Binder design against a bS18 acetyltransferase

The target is [ribosomal protein bS18]-alanine N-acetyltransferase from Pseudoalteromonas luteoviolacea.

Target sequence: MLYLRSEALAQFPIDQVMEIENACHSHPWSEKTLSSCIGGRYFNVCRDSEAGLIGYFIAERAGPDYTLMNICVHPHHQGKGIATELMHALIKQCVDEQAENLFLEVRASNQSAIALYDKVGLSVMGRRKNYYPTETGKEDAILMGMQFTESQNT

Starting binder: GLSAINRHFLYALLRQFGMPPAAWRLVEEGKATVESLMAVSGDLPEEDREAIRRDAEEIFENFP

Predicted complex (target, then binder):
């Protein structure tokens, strides 16, 4: 049976979380960084089963905005709409907590992630040149976002 | 006040360098400038303070 559980990331052994993190990203977070993002102003949702953790996201609430800090689905479970479900859970959190914006930054080369974010309703809002390191230099970060509050001319 | 875009990048900067609560309040209140962020970063290592200044200058230049 598959579960979608808020704030459950701490219930998993850190080595299980790190296995998924290292498998998902070319530049994975360290164990220390990931552990420091559990609790406080951070929010996580896990996709899991009785067999263990499948995927997760970590977001931060900063002022009126949420920022997606990390999203990860185990490679063996990709292509099954799990990342889409996780993004919808984050968007629901933003609406429920009356956030003004959801933001994220993504490598310009990461076309599959950009396509996912576009599909769930985020739009490109900006670009930071040479933000991310690569093996041979740097690449741009694309800022994507979604606005939740009804506009008032303030 | 700050635009939502430069607010976002300023929060990323504050997060990256572990800036004190006073910096977070400056950004949240729309009062952050390069100078005010530098004024509250005095306890950080000099190399971090130099990086903070460069990043803040870029943010305000590119997302006014």

All structures here are modeled, so every effect on binding is a prediction, not a measurement.

Q: Could you tell me whether R15Y/I59L/F63A weakens or strengthens the starting binder's grip?

A: Weakens it, the prediction says. No reliable pose emerges. Binder Arg15, on helix 1, pairs with target Glu60 and rests on Met69, while Phe63, in the tail, lies against target Arg128, which Ile59 grazes. Losing the charge or the ring could each matter. The starting design remains the incumbent, the best so far.

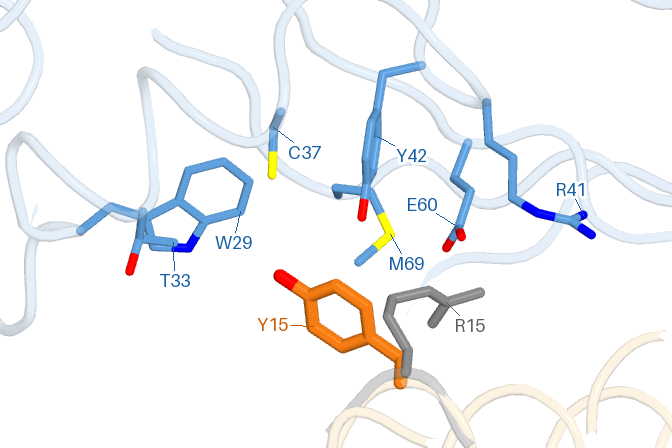
R15Y near target Glu60 and Met69, with the old side chain gray, the new one orange and target residues blue. Only one of the repeated predictions is pictured each time, with dashes for its possible hydrogen bonds; only those that persist from model to model count as bonds in the text.

Q: Is R7I/F9L harmful or helpful to the complex?

A: Harmful, as modeled, with placement uncertain. On helix 1, binder Arg7 forms salt bridges with target Asp65 and Glu100, which isoleucine cannot make. Leucine also offers less surface than Phe9 to target Glu105, Arg128 and Leu143.

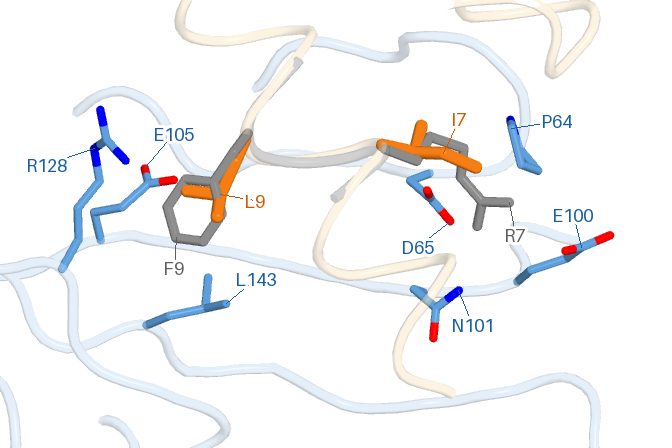
R7I/F9L with target Asp65, Glu100, Glu105, Arg128 and Leu143.

Q: Does A4G/E28Q leave binding intact?

A: No, predicted binding suffers, and the pose is in doubt. Binder Ala4 touches target Phe103, and Glu28, on helix 2, touches target Gly63. Glycine gives up a methyl group and may loosen helix 1, though the glutamine could share the blame.

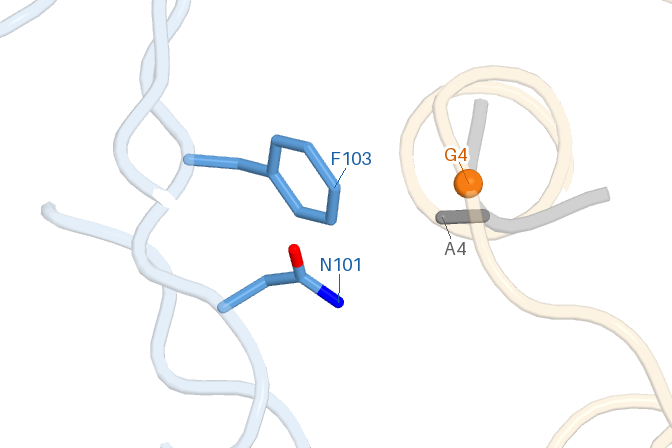
A4G beside target Asn101 and Phe103.

Q: Weaker or stronger: the binder with R7Y/R15W/F63Q?

A: Weaker, by prediction, with no dependable pose. Aromatic rings cannot replace the binder arginines' salt bridges to target Glu60, Asp65 and Glu100, and glutamine removes the ring lying on target Arg128.

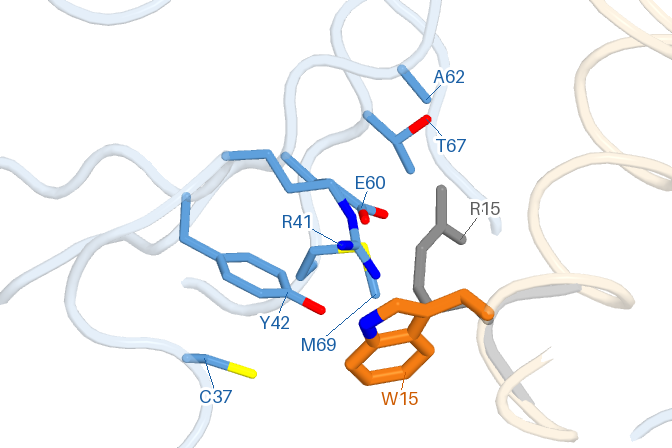
R15W laid onto the earlier design's pose, near target Arg41, Glu60 and Met69.

Q: Is it true, as my colleague thinks, that Y11F/E58D binds more poorly than the incumbent?

A: No, it is predicted to bind more strongly, and becomes the incumbent. Binder Phe11 sits on target Ala62 as tyrosine did, and Asp58, on helix 4, keeps the salt bridge to target Arg128. Binder Trp24 loses touch with target Arg41. These contacts do not explain the gain, although dropping a hydroxyl may suit the nonpolar alanine.

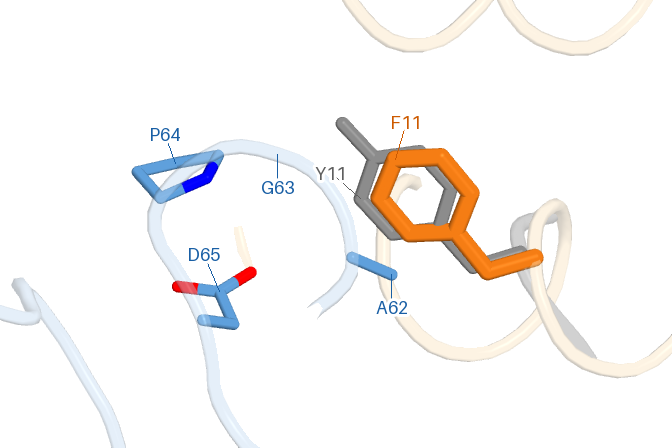
Y11F beside target Ala62, Gly63 and Pro64.

Q: Would you say F9Q/I59L/F63N weakens or strengthens the grip?

A: Weakens it greatly in the model, which cannot place the binder reliably. Binder Phe9 and Phe63 both lie against target Arg128, with Ile59 nearby. Smaller polar amides probably replace that aromatic packing poorly.

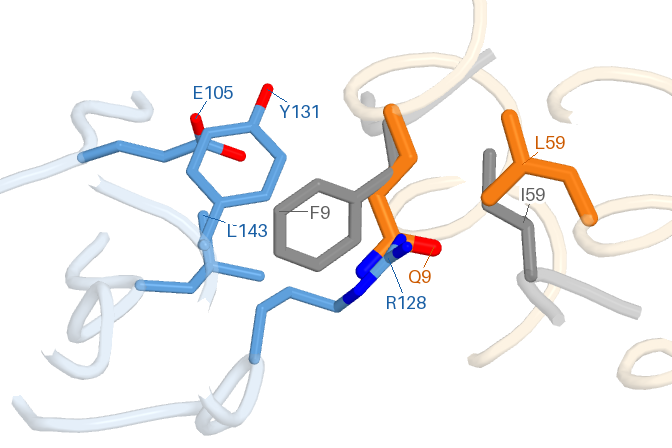
F9Q/I59L with target Glu105, Arg128, Tyr131 and Leu143.

Q: Is F11Y/D55E harmful or helpful?

A: Harmful, according to the prediction. Binder Tyr11 still meets target Ala62, and Glu55, on helix 4, keeps Asp55's salt bridge to target Arg128. Together with the Y11F/E58D step, this hints that phenylalanine is preferable, but neither step isolates that swap.

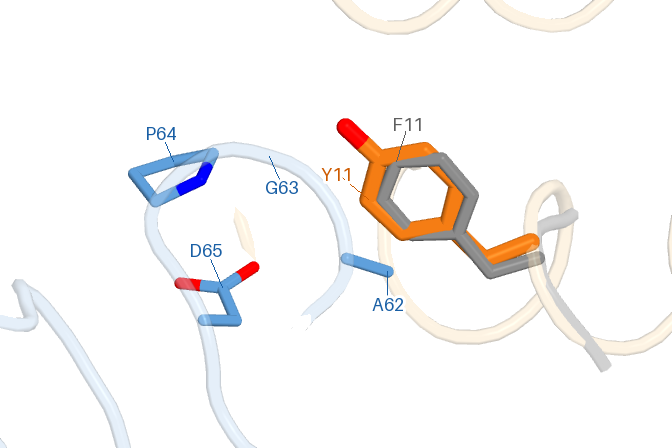
F11Y beside target Ala62, Gly63 and Pro64.

Q: Does N6Q/F9W leave binding intact?

A: Yes, and it improves predicted binding, so both swaps carry forward. Binder Trp9 keeps phenylalanine's contacts with target Glu105, Arg128 and Leu143, and its larger ring also reaches Tyr131. Binder Trp24 regains target Arg41, and Ile59 settles against target Arg128. Binder position 6 makes no steady contact either way, so tryptophan is the likelier cause.

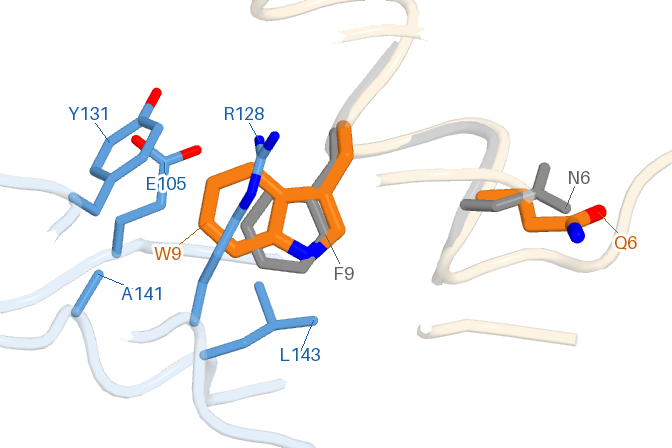
N6Q/F9W with target Glu105, Arg128, Tyr131 and Leu143.

Q: Weaker or stronger: the binder with F11V/D55Q/I59M?

A: Much weaker, as computed. Binder Val11 still touches target Ala62, but uncharged Gln55 loses the salt bridge to target Arg128, and Met59 and Phe63 no longer rest on that arginine. Binder His8 also loses packing against target Glu105. The unraveling around Arg128 plausibly contributes.

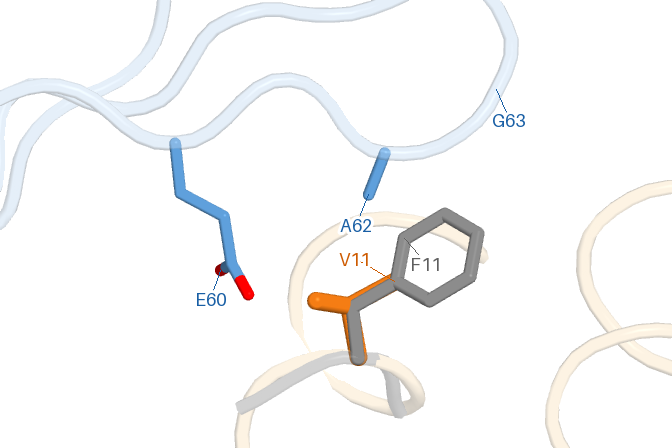
F11V near target Glu60, Ala62 and Gly63.

Q: Is my colleague right that H8N/R15M/D58A binds more poorly than the incumbent?

A: Yes, far more poorly by prediction, and without a trustworthy pose. Binder His8 nestles among target Thr67, Phe103, Glu105 and Leu143 and hydrogen-bonds to Glu105, a site asparagine may underfill. The other swaps remove the charges that pair with target Glu60 and Arg128.

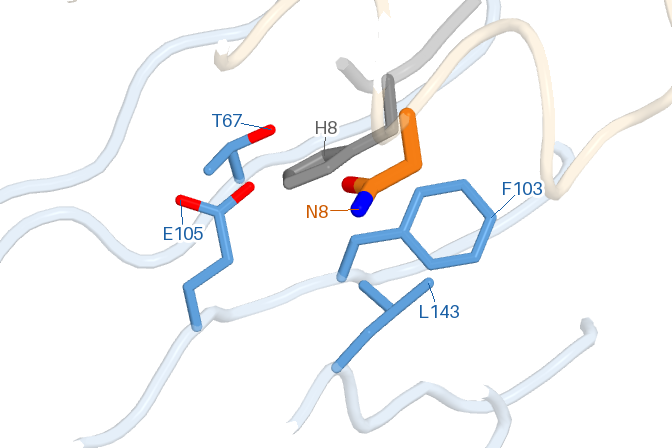
H8N among target Thr67, Phe103, Glu105 and Leu143.

Q: Could you advise me whether R7L/F11Q weakens or strengthens the grip?

A: Weakens it sharply, the model suggests, leaving the pose unresolved. Leucine cannot pair with target Asp65 and Glu100 as binder Arg7 does, and glutamine replaces the ring on target Ala62 with a polar group.

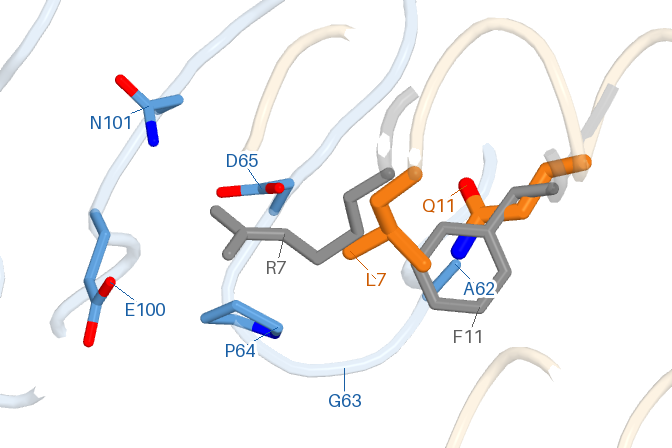
R7L/F11Q with target Ala62, Pro64, Asp65 and Glu100.

Q: Is H8F/W9Y/W24K harmful or helpful to the complex?

A: Harmful, as predicted. Binder Phe8 loses target Thr67 and cannot hydrogen-bond to Glu105. The smaller Tyr9 misses target Glu105 and Tyr131, and Lys24 leaves the like-charged target Arg41. Binder Asp55 and Ile59 also release target Arg128, so no single loss can be blamed.

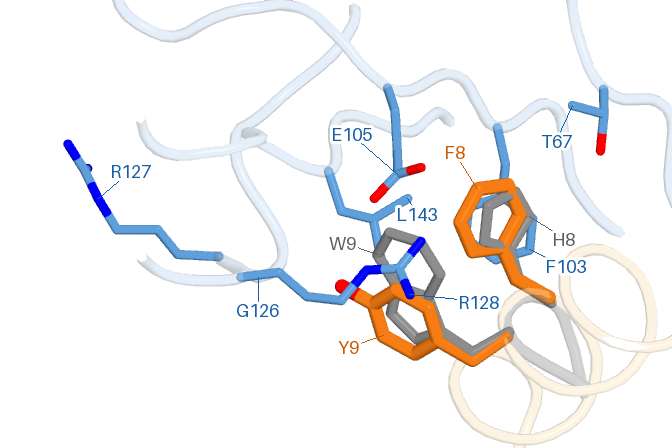
H8F/W9Y with target Thr67, Phe103, Glu105, Arg128 and Leu143.

Q: Does R15N/D55E/D58W leave binding intact?

A: No, it impairs modeled binding. Binder Asn15 hydrogen-bonds to target Arg41 and Glu60 but gives up the salt bridge and the contact with Met69. At target Arg128, binder Glu55 keeps its charge pairing, Trp58 merely packs, and Ile59 slips away. Binder His8 loses packing on target Glu105. Neutral contacts seem poor substitutes for these salt bridges.

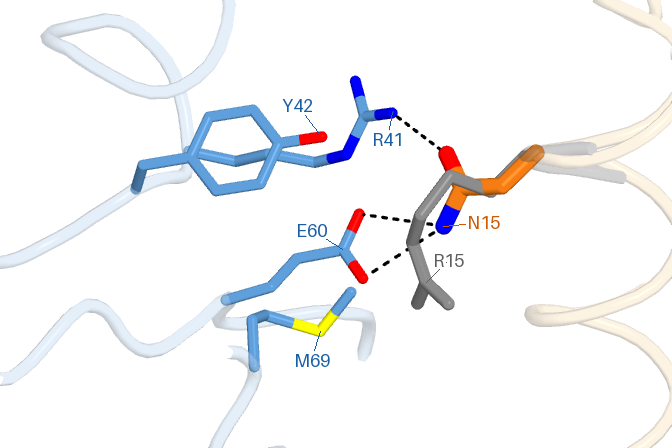
R15N near target Arg41, Glu60 and Met69.

Q: Weaker or stronger: the binder with A12K/F63M?

A: Neither, the prediction is about level, and the incumbent stays. Binder Ala12 only brushes target Glu105 and Tyr131, whereas lysine lies against both and forms a salt bridge with Glu105. Met63 keeps phenylalanine's contact with target Arg128. However, binder His8 and Ile59 lose packing on target Glu105 and Arg128 respectively, perhaps cancelling the gain.

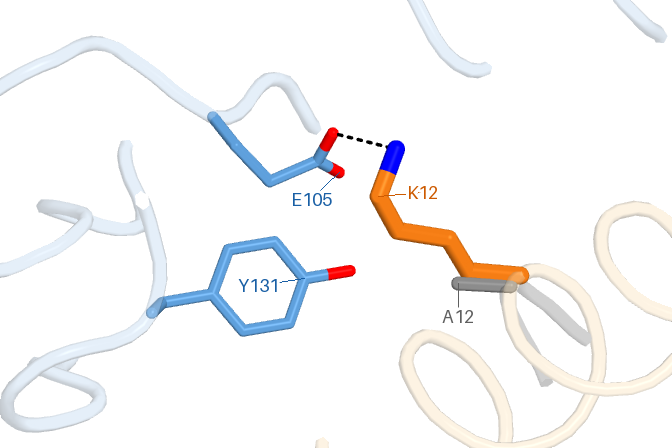
A12K beside target Glu105 and Tyr131.

Q: Is it true, as my colleague thinks, that H8Y/I59Y binds more poorly than the incumbent?

A: Yes, the predicted drop is large. Binder Tyr8 still hydrogen-bonds to target Glu105 but loses Thr67, and Tyr59 trades packing on target Arg128 for a hydrogen bond. Binder Ile5 leaves target Leu143, Trp9 leaves target Tyr131, and Asp58 loses its salt bridge. The bulkier side chains may push their neighbors out of position.

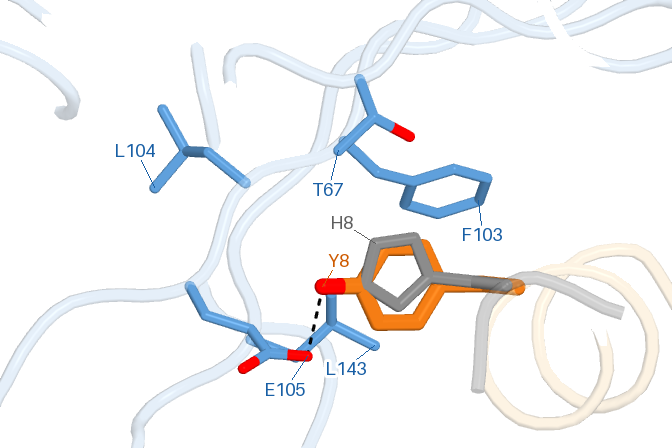
H8Y among target Thr67, Phe103, Glu105 and Leu143.

Q: Would you say L14I/P20S/D58E weakens or strengthens the grip?

A: Strengthens it, by prediction, and all three swaps are kept. Binder positions 14, on helix 1, and 20, in the following loop, make no steady target contact before or after. Glu58 returns with the salt bridge to target Arg128 intact, and binder Trp24 gains target Ala62. A subtle shift of the helices might be responsible, but the contacts leave the cause open.

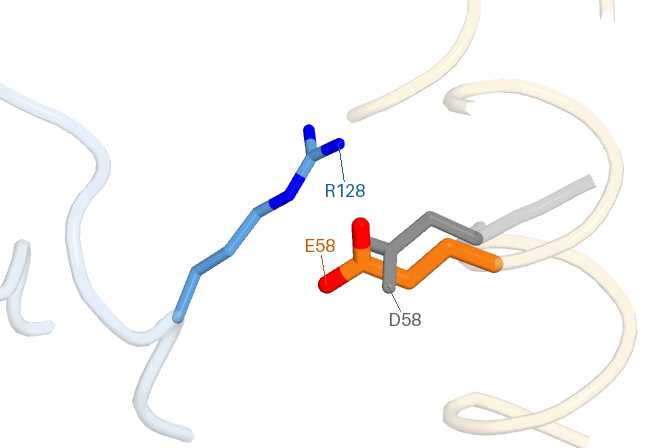
D58E beside target Arg128.

This last incumbent is the best overall, with a confidently modeled interface and far better predicted binding than the start. Its net changes are N6Q/F9W/Y11F/L14I/P20S.

Final binder: GLSAIQRHWLFALIRQFGMSPAAWRLVEEGKATVESLMAVSGDLPEEDREAIRRDAEEIFENFP

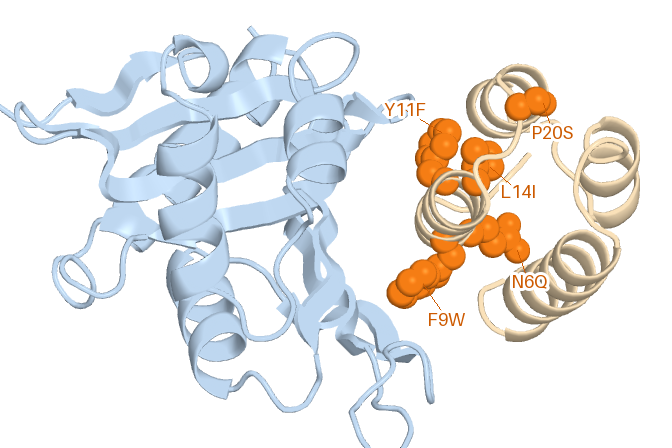
The final complex, with the target pale blue, the binder pale orange and side chains that differ from the start as orange spheres.

The predictions favor a binder whose first helix carries most of the interface. Its Arg7 and Arg15 supply positive charge for target Asp65, Glu100 and Glu60. His8 combines a compact ring with a hydrogen bond to target Glu105, Trp9 spans target Leu143, Arg128 and Tyr131, and Phe11 covers target Ala62. Binder Ala4 and Ile5 add nonpolar contact with target Phe103 and Leu143.

Beyond that helix, the models favor binder Trp24 against target Arg41, Glu60 and Ala62. They surround target Arg128 with an acidic side chain at binder position 58, either aspartate or glutamate, and nonpolar packing from Ile59 and Phe63, where methionine also appears tolerable. They argue against neutralizing the salt bridges, replacing His8, shrinking the ring at position 9 or putting polar side chains at 11 and 63. Because the swaps always come in groups, each preference remains an inference.